A tyrosine sits in a loop of AF_1994, an uncharacterized protein from Archaeoglobus fulgidus, just ahead of a tryptophan flanked by two aspartates. This protein is our target, and the binder is a 120-residue nanobody. The structures and binding outcomes are all computer predictions, not measurements.

The target sequence: SVTVGHTTVYYTNVPDAKAEVLAGYLQEEFGFTSDTDILLSMSGNEYEVRIPSSYSSPSEVEESFKVYFALLASRVSEEVFFGSPVKLVLVTHQNDELFAVKNQYSFEKAGRVFVYFKGVDREQAFNLANYLESLVGENYDWDVIFEQSEGVYHVVPFVGINDASELTPEMENSYQSMATELEDVLGGDVVVHLVNFEGYEVAAFEG

The starting nanobody: QGQLVESGGGLVQPGGSLRLSCADAGSTFSDYYMAWYRQAPGKERELVARITSGDSTNYADFVKGRFTISRDNAKSTLYLQMNSLKPEDTAMYYCARVRYSGSRFGTDYWGQGTRVTVSA

Modelled complex:
């Protein structure tokens, strides 16, 4: 096993150095203050990471946490395992499975703007991340999904409103301007989809 | 580095009221869920209330209409109005920036808290 802070990783079929990187990553990500045992294994070319929690049943896990956990799988894949397939499993302290996710995206960042991308070039994801950071600054936490479908770029920022009734004219103008500007940044047709933290779309803006 | 500074706690009799405040000096307040959590001695930290940037609210079941969460985005301040206080409300109360709900999982980033004591 290997320990960083309060995070101990028990591992099989994985190099020591990767287990140590995972321990450090999860310690920083979750900030565990109690000793926490992570199980890491590899079967075929997929890494499985079992992360304990205080939840006692699947119905207790909030939708926003499930969305967060799914995005985390993509970050762990890229930042710890160099893009390898990753399955994250949320478990009870008795190691009973609550739910599991697999990485679905590649990952780029600028400051604290995190871009989860699929079907687009990494250079475009980097350009998007830098553009967004230029708007909000290096210390603004922002998760954004970025993908292409049928010749259209879909930029999906997570926002702190629950539904369209909370949109202000100022927000509408800002995101409409963003959609228009992004067509130049990305070099094609763009739709910006605002989603709440449970993953539901609350508005869309065509460039 | 954002800092969250709670205030407004104190000693109060059952049935009394307190108004907690939380100042967020280091970030753009309007783009996050904000929340109040509490932790009683010997208990785990639990969600009390949360509010979106658009003022949609959620409350824990034990609140039962007694507390009201609100925010003033222009002042970057979060509030918790607590009425009809009971001894079981005695706890440290913490303000949090909540990126994703998973209320007790891996979250250590709170202010120092403000103590509320409800004593006969």
């Amino acid at each position: 096993s290997v320990t960083v802070g309060h995070t101990t990783v028990y591992y099989t079929n994985v190099p020591d150095a990767k287990a140590e990187v995972l321990a450090g990553y999860l310690q920083e990500e979750f900030g565990f203050t109690s000793d926490t045992d992570i199980l890491l294994s590899m079967s075929g070319n997929e890494y499985e990471v079992r992360i304990p929690s205080s939840y006692s049943s699947p119905s207790e896990v909030e939708e926003s946490f499930k969305v967060y956990f799914a995005l985390l799988a993509s970050r762990v894949s890229e930042e710890v395992f160099f893009g390898s397939p990753v399955k994250l499993v949320l478990v009870t302290h008795q190691n009973d499975e609550l739910f599991a996710v697999k990485n679905q995206y590649s990952f780029e960042k600028a400051g604290r703007v995190f871009v989860y991308f699929k079907g687009v070039d990494r250079e475009q994801a980097f350009n998007l991340a830098n553009y967004l950071e230029s708007l909000v600054g290096e210390n603004y936490d922002w998760d954004v999904i970025f993908e292409q479908s049928e010749g259209v770029y879909h930029v999906v920022p997570f926002v702190g409103i629950n539904d369209a009734s909370e949109l202000t004219p100022e927000m509408e103008n800002s995101y409409q301007s963003m959609a228009t500007e992004l067509e130049d940044v990305l070099g094609g047709d763009v739709v910006v989809h605002l989603v709440n933290f449970e993953g539901y779309e609350v508005a869309a803006f065509e460039g | 580095q954002g800092q969250l500074v709670e205030s407004g706690g104190g000693l109060v009799q059952p049935g009394g009221s307190l108004r907690l405040s939380c100042a967020d000096a280091g970030s753009t307040f309007s783009d996050y869920y904000m929340a109040w959590y509490r932790q009683a001695p010997g208990k785990e930290r639990e969600l009390v209330a949360r509010i979106t940037s658009g003022d949609s609210t959620n409350y824990a079941d034990f609140v039962k209409g007694r507390f009201t969460i609100s925010r003033d985005n222009a002042k970057s301040t979060l509030y918790l109005q607590m009425n009809s206080l009971k001894p079981e409300d005695t706890a440290m109360y913490y303000c949090a920036r909540v990126r994703y709900s998973g209320s007790r999982f891996g979250t250590d980033y709170w202010g120092q808290g403000t103590r509320v004591t409800v004593s006969a």

Numbering runs sequentially along each chain and follows no antibody scheme. Each variant is made from, and compared with, the best design so far, which I call the parent sequence. The starting nanobody cannot be placed on the target with any confidence.

The D31N variant is predicted to associate with the target as poorly as the parent sequence. Trading a carboxylate for an amide removes a charge from CDR1, but there is still no reliable pose, and the substitution is dropped.

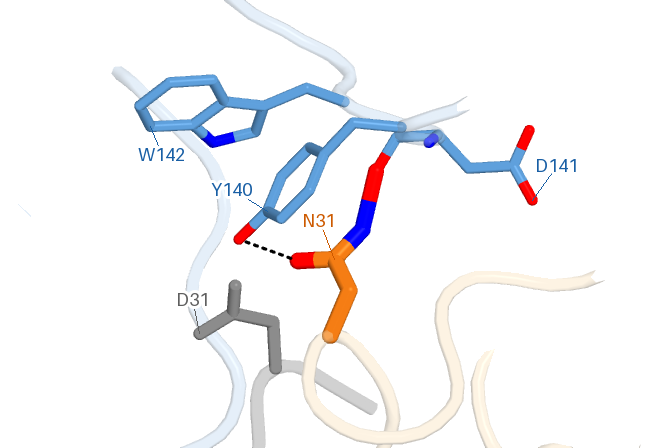
D31N near target Tyr140, Asp141 and Trp142, with the old side chain gray, the new one orange and target residues blue. Dashes in these pictures mark polar contacts in a single prediction; only those that persist from model to model count as bonds in the text.

Under D31S and S103L, the modelled interface becomes neither stronger nor weaker. A small hydroxyl in CDR1 and a hydrophobic side chain in CDR3 leave the nanobody unplaced, so neither is kept.

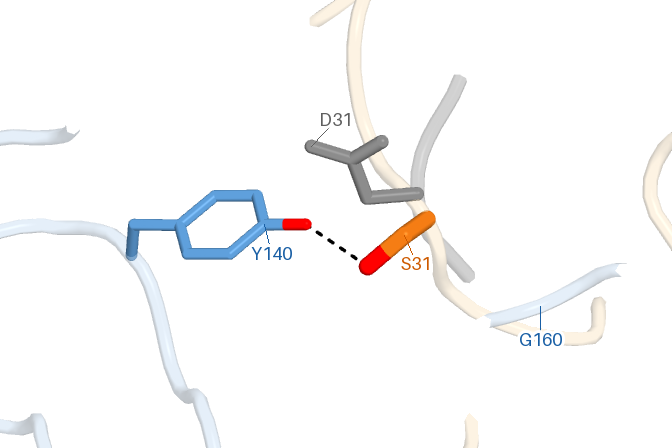
D31S, with target Tyr140 and Gly160.

My read on S30Y is probably no real difference in predicted affinity. An aromatic ring offers CDR1 more surface to bury, yet no dependable complex emerges, and we stay with the starting sequence.

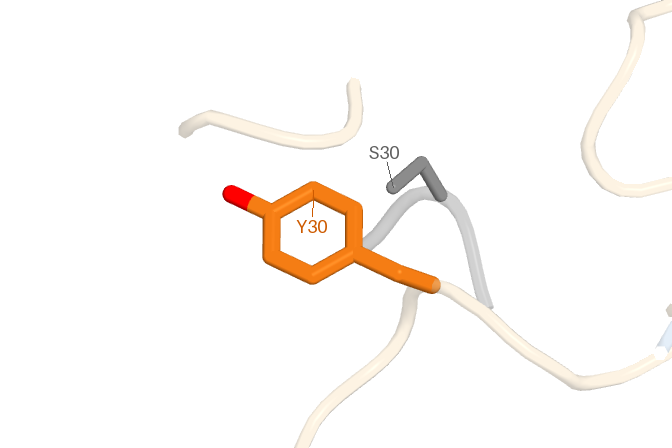
S30Y, with no target residue near enough to draw.

The variant with S27D and D31S is expected to bind far more strongly, and it becomes the parent sequence. CDR1 now settles around target Tyr140. The binder's Asp27 and Ser31 both lie against that tyrosine and hydrogen-bond to it, while Ser31 also contacts target Trp142 and bonds to the backbone of target Asp141. I suspect serine suits this spot better than an aspartate that would sit beside another acid. Still, D31S did not help alongside S103L, and S27D is untested alone, so the credit goes to the pair.

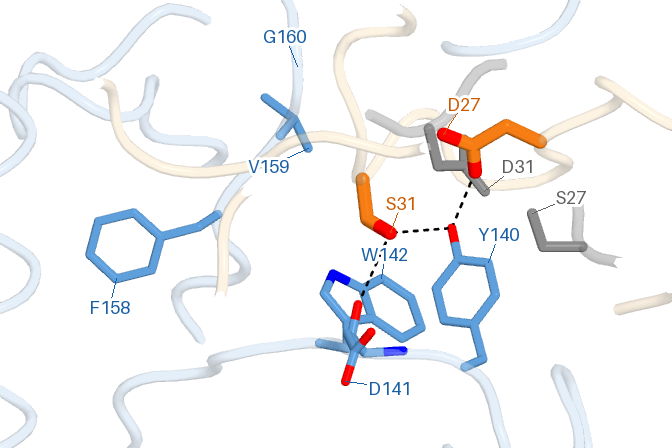
D31S and S27D, with target Tyr140, Asp141, Trp142 and Gly160.

The D108R variant associates about as readily as the parent sequence in the prediction, and is not kept. Neither side chain at this CDR3 position holds a lasting contact with the target, which may be why reversing the charge matters so little. Elsewhere, binder Gln1 picks up hydrogen bonds while binder Arg99 slips off target Asp141.

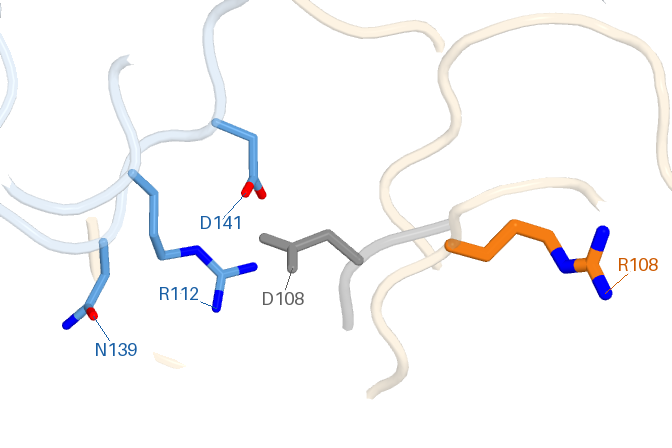
D108R, with target Arg112, Asn139 and Asp141.

Under T28P, G102A and R104T, the computed interface becomes slightly stronger, and all three carry forward. In CDR1, Thr28 only grazed target Ser174, whereas Pro28 rests on target Tyr140. In CDR3, Ala102 brings a methyl group to target Phe65, and Thr104 meets target Ser53 where the arginine had no settled partner. Snugger packing is a plausible cause, though I cannot assign it to one substitution.

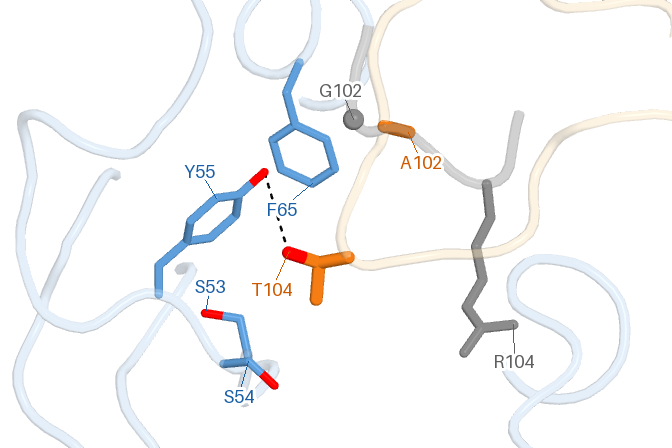
R104T and G102A by target Ser53, Ser54, Tyr55 and Phe65, with the old binder superposed on the new pose.

I read F29Q, G54H and Y100I as probably a large loss in predicted affinity. The pose is no longer credible, and the parent sequence stands. Binder Phe29 had filled a hydrophobic pocket lined by target Leu135, Val136, Trp142, Tyr175 and Met178. Binder Tyr100 had lain against target Tyr68, Phe158 and Phe197 while bonding to Asp143. Losing either ring could be costly, although a histidine in place of the lightly touching Gly54 of CDR2 may also contribute.

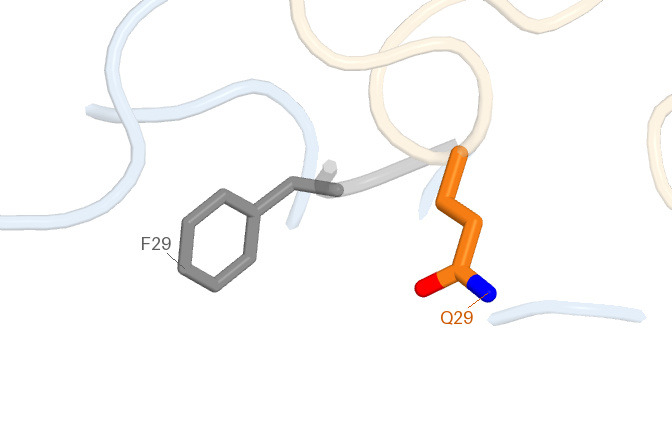
F29Q, with the old binder superposed on the new pose and no target residue close enough to draw.

The variant with R99N, Y100W and S101T is expected to bind much more weakly, and is discarded. Binder Trp100 reaches additional hydrophobic surface at target Val67 and Leu71, and binder Thr101 still bonds to target Ser64. But target Asp143 loses both its salt bridge to Arg99 and its hydrogen bond to Tyr100, and binder Tyr32 lets go of target Asp141. My inference is that extra packing cannot pay for taking polar partners away from these acids.

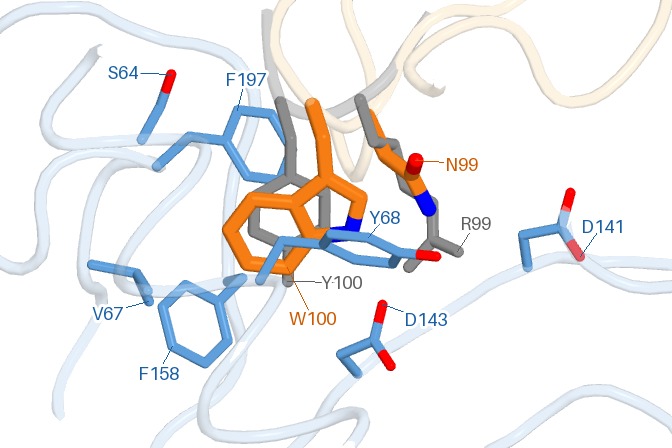
Y100W and R99N, with target Val67, Tyr68, Asp141, Asp143, Phe158 and Phe197.

With D27S, S101R and A102G, the nanobody is predicted to associate slightly less readily, so the parent sequence stays. Binder Ser27 still hydrogen-bonds to target Tyr140, so that bond needs no carboxylate, though neighbouring CDR1 contacts loosen. In CDR3, Arg101 finds no steady partner and gives up the backbone bond to target Ser64, while Gly102 loses the contact with target Phe65. The cost could come from either loop.

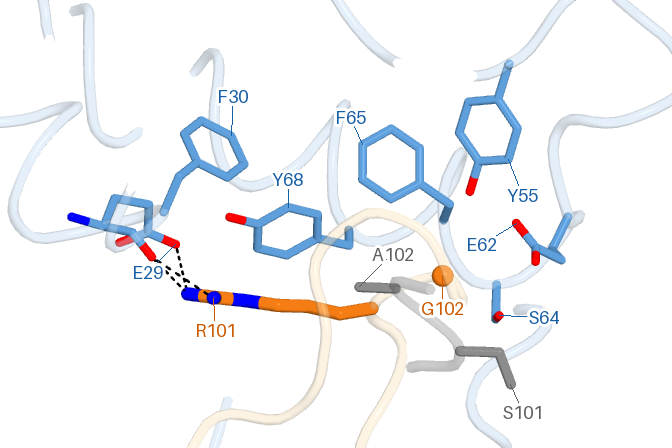
S101R and A102G, with target Tyr55, Glu62, Ser64, Phe65 and Tyr68.

Under V98I, S101P, A102G and T104S, the modelled interface grows slightly stronger, giving a new parent sequence. Binder Pro101 preserves the backbone bond to target Ser64 and adds packing against target Phe197; its ring may also stiffen CDR3 usefully. Binder position 104 shifts from target Ser53 to Tyr55. Gly102 gives up target Phe65, and Ile98, like the valine, only brushes target Phe197. The proline is an attractive explanation, but it is not isolated here.

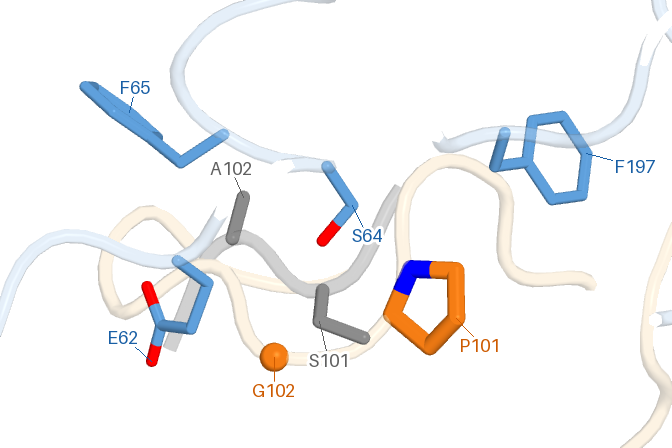
S101P and A102G, with target Glu62, Ser64, Phe65 and Phe197.

For I98V, S103N and S104R, my read is probably no real change in computed affinity, and the set is not adopted. Binder Arg104 stays on target Tyr55 and adds a salt bridge to target Glu60 and a bond to the backbone of target Ser54. Binder Asn103 meets target Phe65, and Val98 remains marginal. Against that, binder Tyr32 loses a bond to target Asp141, and binder Phe105 leaves target Phe32, so gains and losses may cancel.

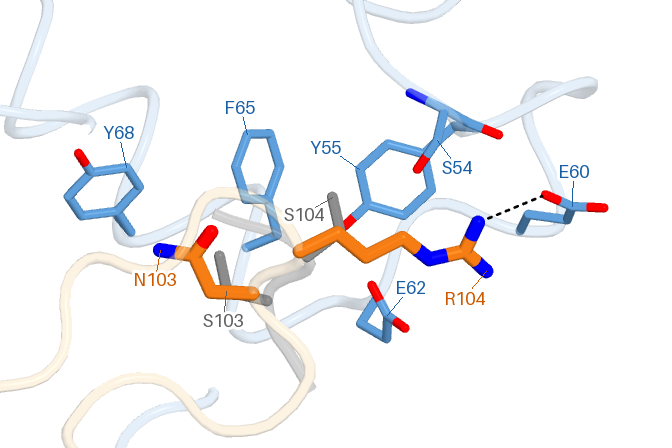
S104R and S103N, with target Ser54, Tyr55, Glu60 and Phe65.

The variant with S53Q, R99F and S103Y is expected to show far weaker binding, and is set aside. Gln53 in CDR2 retains the backbone bond to target Gly160, and binder Tyr103 nestles among target Phe30, Phe65 and Tyr68. Binder Phe99 covers target Asp141 and Phe197 as the arginine did, but cannot form the salt bridge to Asp143. CDR1 also loses backbone bonds to target Tyr140. Both variants lacking Arg99 fare badly, which points to that salt bridge without proving the case.

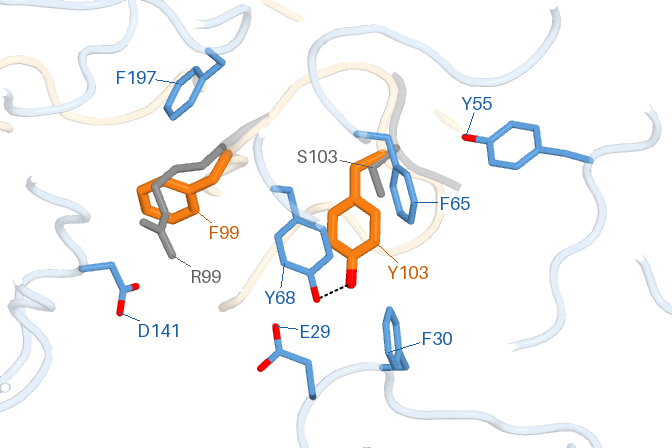
S103Y and R99F, with target Phe30, Phe65, Tyr68, Asp141 and Phe197.

Carrying G102S, S104R and G106T, the nanobody is predicted to associate slightly more readily, and this becomes the parent sequence. Where glycine hardly touched, binder Ser102 bonds to target Tyr55 and lies against Phe65. Binder Arg104 again engages target Ser54, Tyr55 and Glu60, while Thr106 merely skims target Phe30. The unchanged binder Ser103 now bonds to target Glu62. Since S104R brought no net gain in other company, any benefit from it may depend on its neighbours.

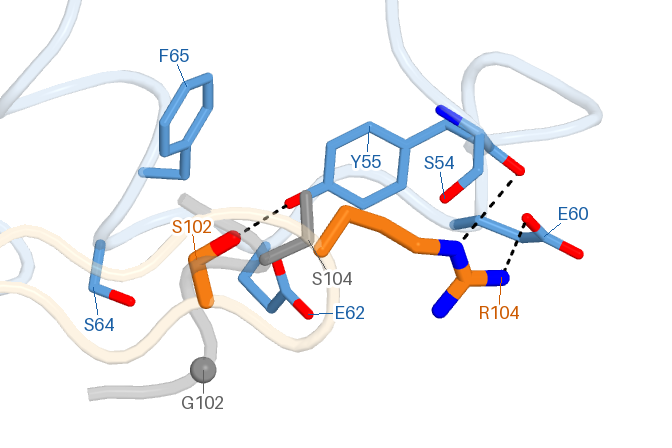
S104R and G102S, with target Ser54, Tyr55, Glu60, Glu62 and Phe65.

Under I98V, S102T and S103G, the computed interface weakens slightly, and the substitutions are dropped. Binder Thr102 keeps target Phe65 but loses the bond to Tyr55, and binder Gly103 can bond to target Glu62 only through its backbone. Val98 changes little locally, while binder Phe105 and Thr107 each shed some packing. The two serine hydroxyls seem to make modest contributions along this polar edge.

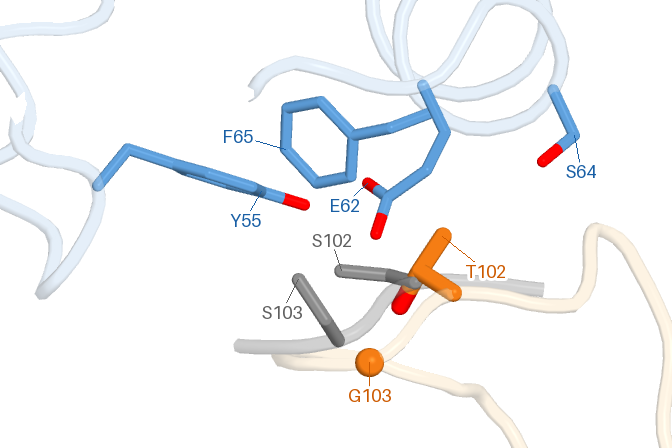
S102T and S103G, with target Tyr55, Glu62, Ser64 and Phe65.

I read I98V with S103D as probably making no real difference to predicted affinity, so the parent sequence holds. Binder Asp103 keeps the backbone bond to target Glu62 but replaces the serine's side-chain bond with a nearby like charge. A new bond from binder Ser102 to that glutamate may compensate. Val98 still only grazes target Phe197.

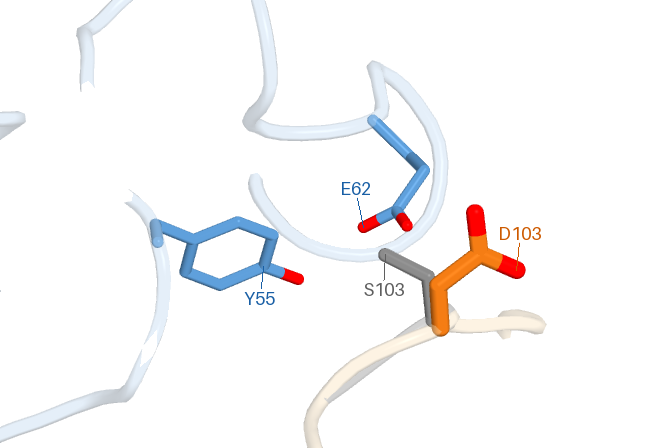
S103D, with target Tyr55 and Glu62.

The variant with I98V and S103N is expected to bind on a par with the parent sequence, and is not taken up. Binder Asn103 reproduces the serine's backbone and side-chain bonds to target Glu62, and Val98 stays at the fringe. Position 103 appears to accept several small polar residues.

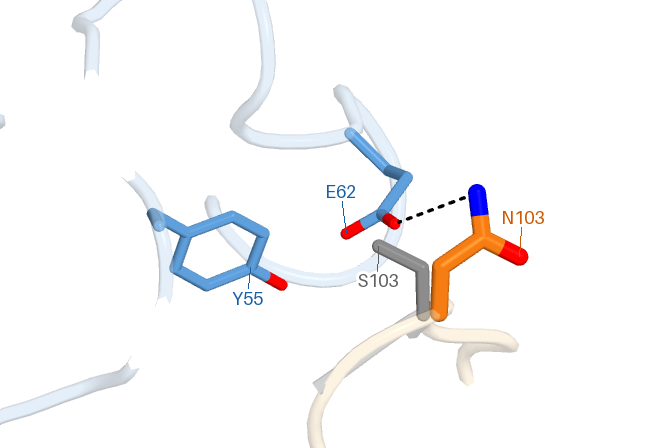
S103N, with target Tyr55 and Glu62.

The Y100L variant is predicted to associate far less readily, and is rejected. Here a single substitution carries the whole effect. Binder Leu100 still touches target Tyr68 and Phe197, but it loses the tyrosine's contacts with target Ser64, Val67, Leu71 and Phe158, along with the hydrogen bond to Asp143. Binder Tyr32 also loses its bonds to target Asp141. I infer that this pocket needs both the reach of the ring and its polar tip, which fits the poor showing of the isoleucine and tryptophan variants.

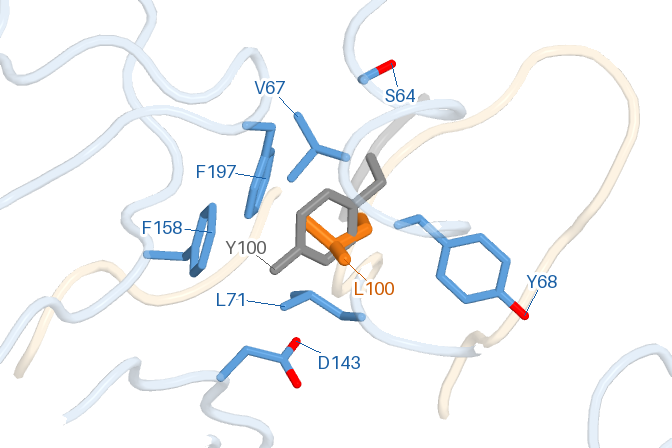
Y100L, with target Ser64, Val67, Tyr68, Leu71, Asp143, Phe158 and Phe197.

The best design overall is the one produced by G102S, S104R and G106T. It has a confidently modelled interface and is predicted to bind far better than the starting nanobody. Its net substitutions are S27D, T28P, D31S, V98I, S101P, G102S and G106T, with position 104 back at its original arginine.

The final sequence: QGQLVESGGGLVQPGGSLRLSCADAGDPFSSYYMAWYRQAPGKERELVARITSGDSTNYADFVKGRFTISRDNAKSTLYLQMNSLKPEDTAMYYCARIRYPSSRFTTDYWGQGTRVTVSA

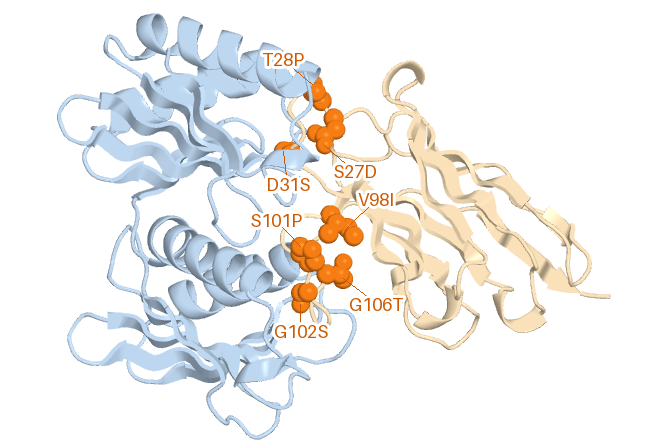
The whole final complex, with the target pale blue, the binder pale orange and side chains that differ from the start as orange spheres.

The predictions favor a binder whose CDR1 wraps target Tyr140, with a hydrogen-bonding side chain at 27, proline at 28, a small serine at 31, and Phe29 in the adjoining hydrophobic pocket. They also favor polar partners for the target's aspartates: binder Tyr32 for Asp141, and binder Arg99 and Tyr100 for Asp143. The evidence is most direct for Tyr100. CDR2 adds hydrogen bonds to target Gly160 and Glu166.

Smaller predicted gains accompany proline at binder position 101, small polar residues at 102 and 103 facing target Tyr55 and Glu62, and arginine at 104 near target Glu60, beside a well-packed binder Phe105. Binder positions 98 and 108 seem indifferent to the substitutions tried. The changes to avoid are replacing Tyr100 and, less certainly, Arg99 or Phe29. In these models, added aromatic bulk does not make up for lost polar contacts with target Asp143 and the Tyr140 loop.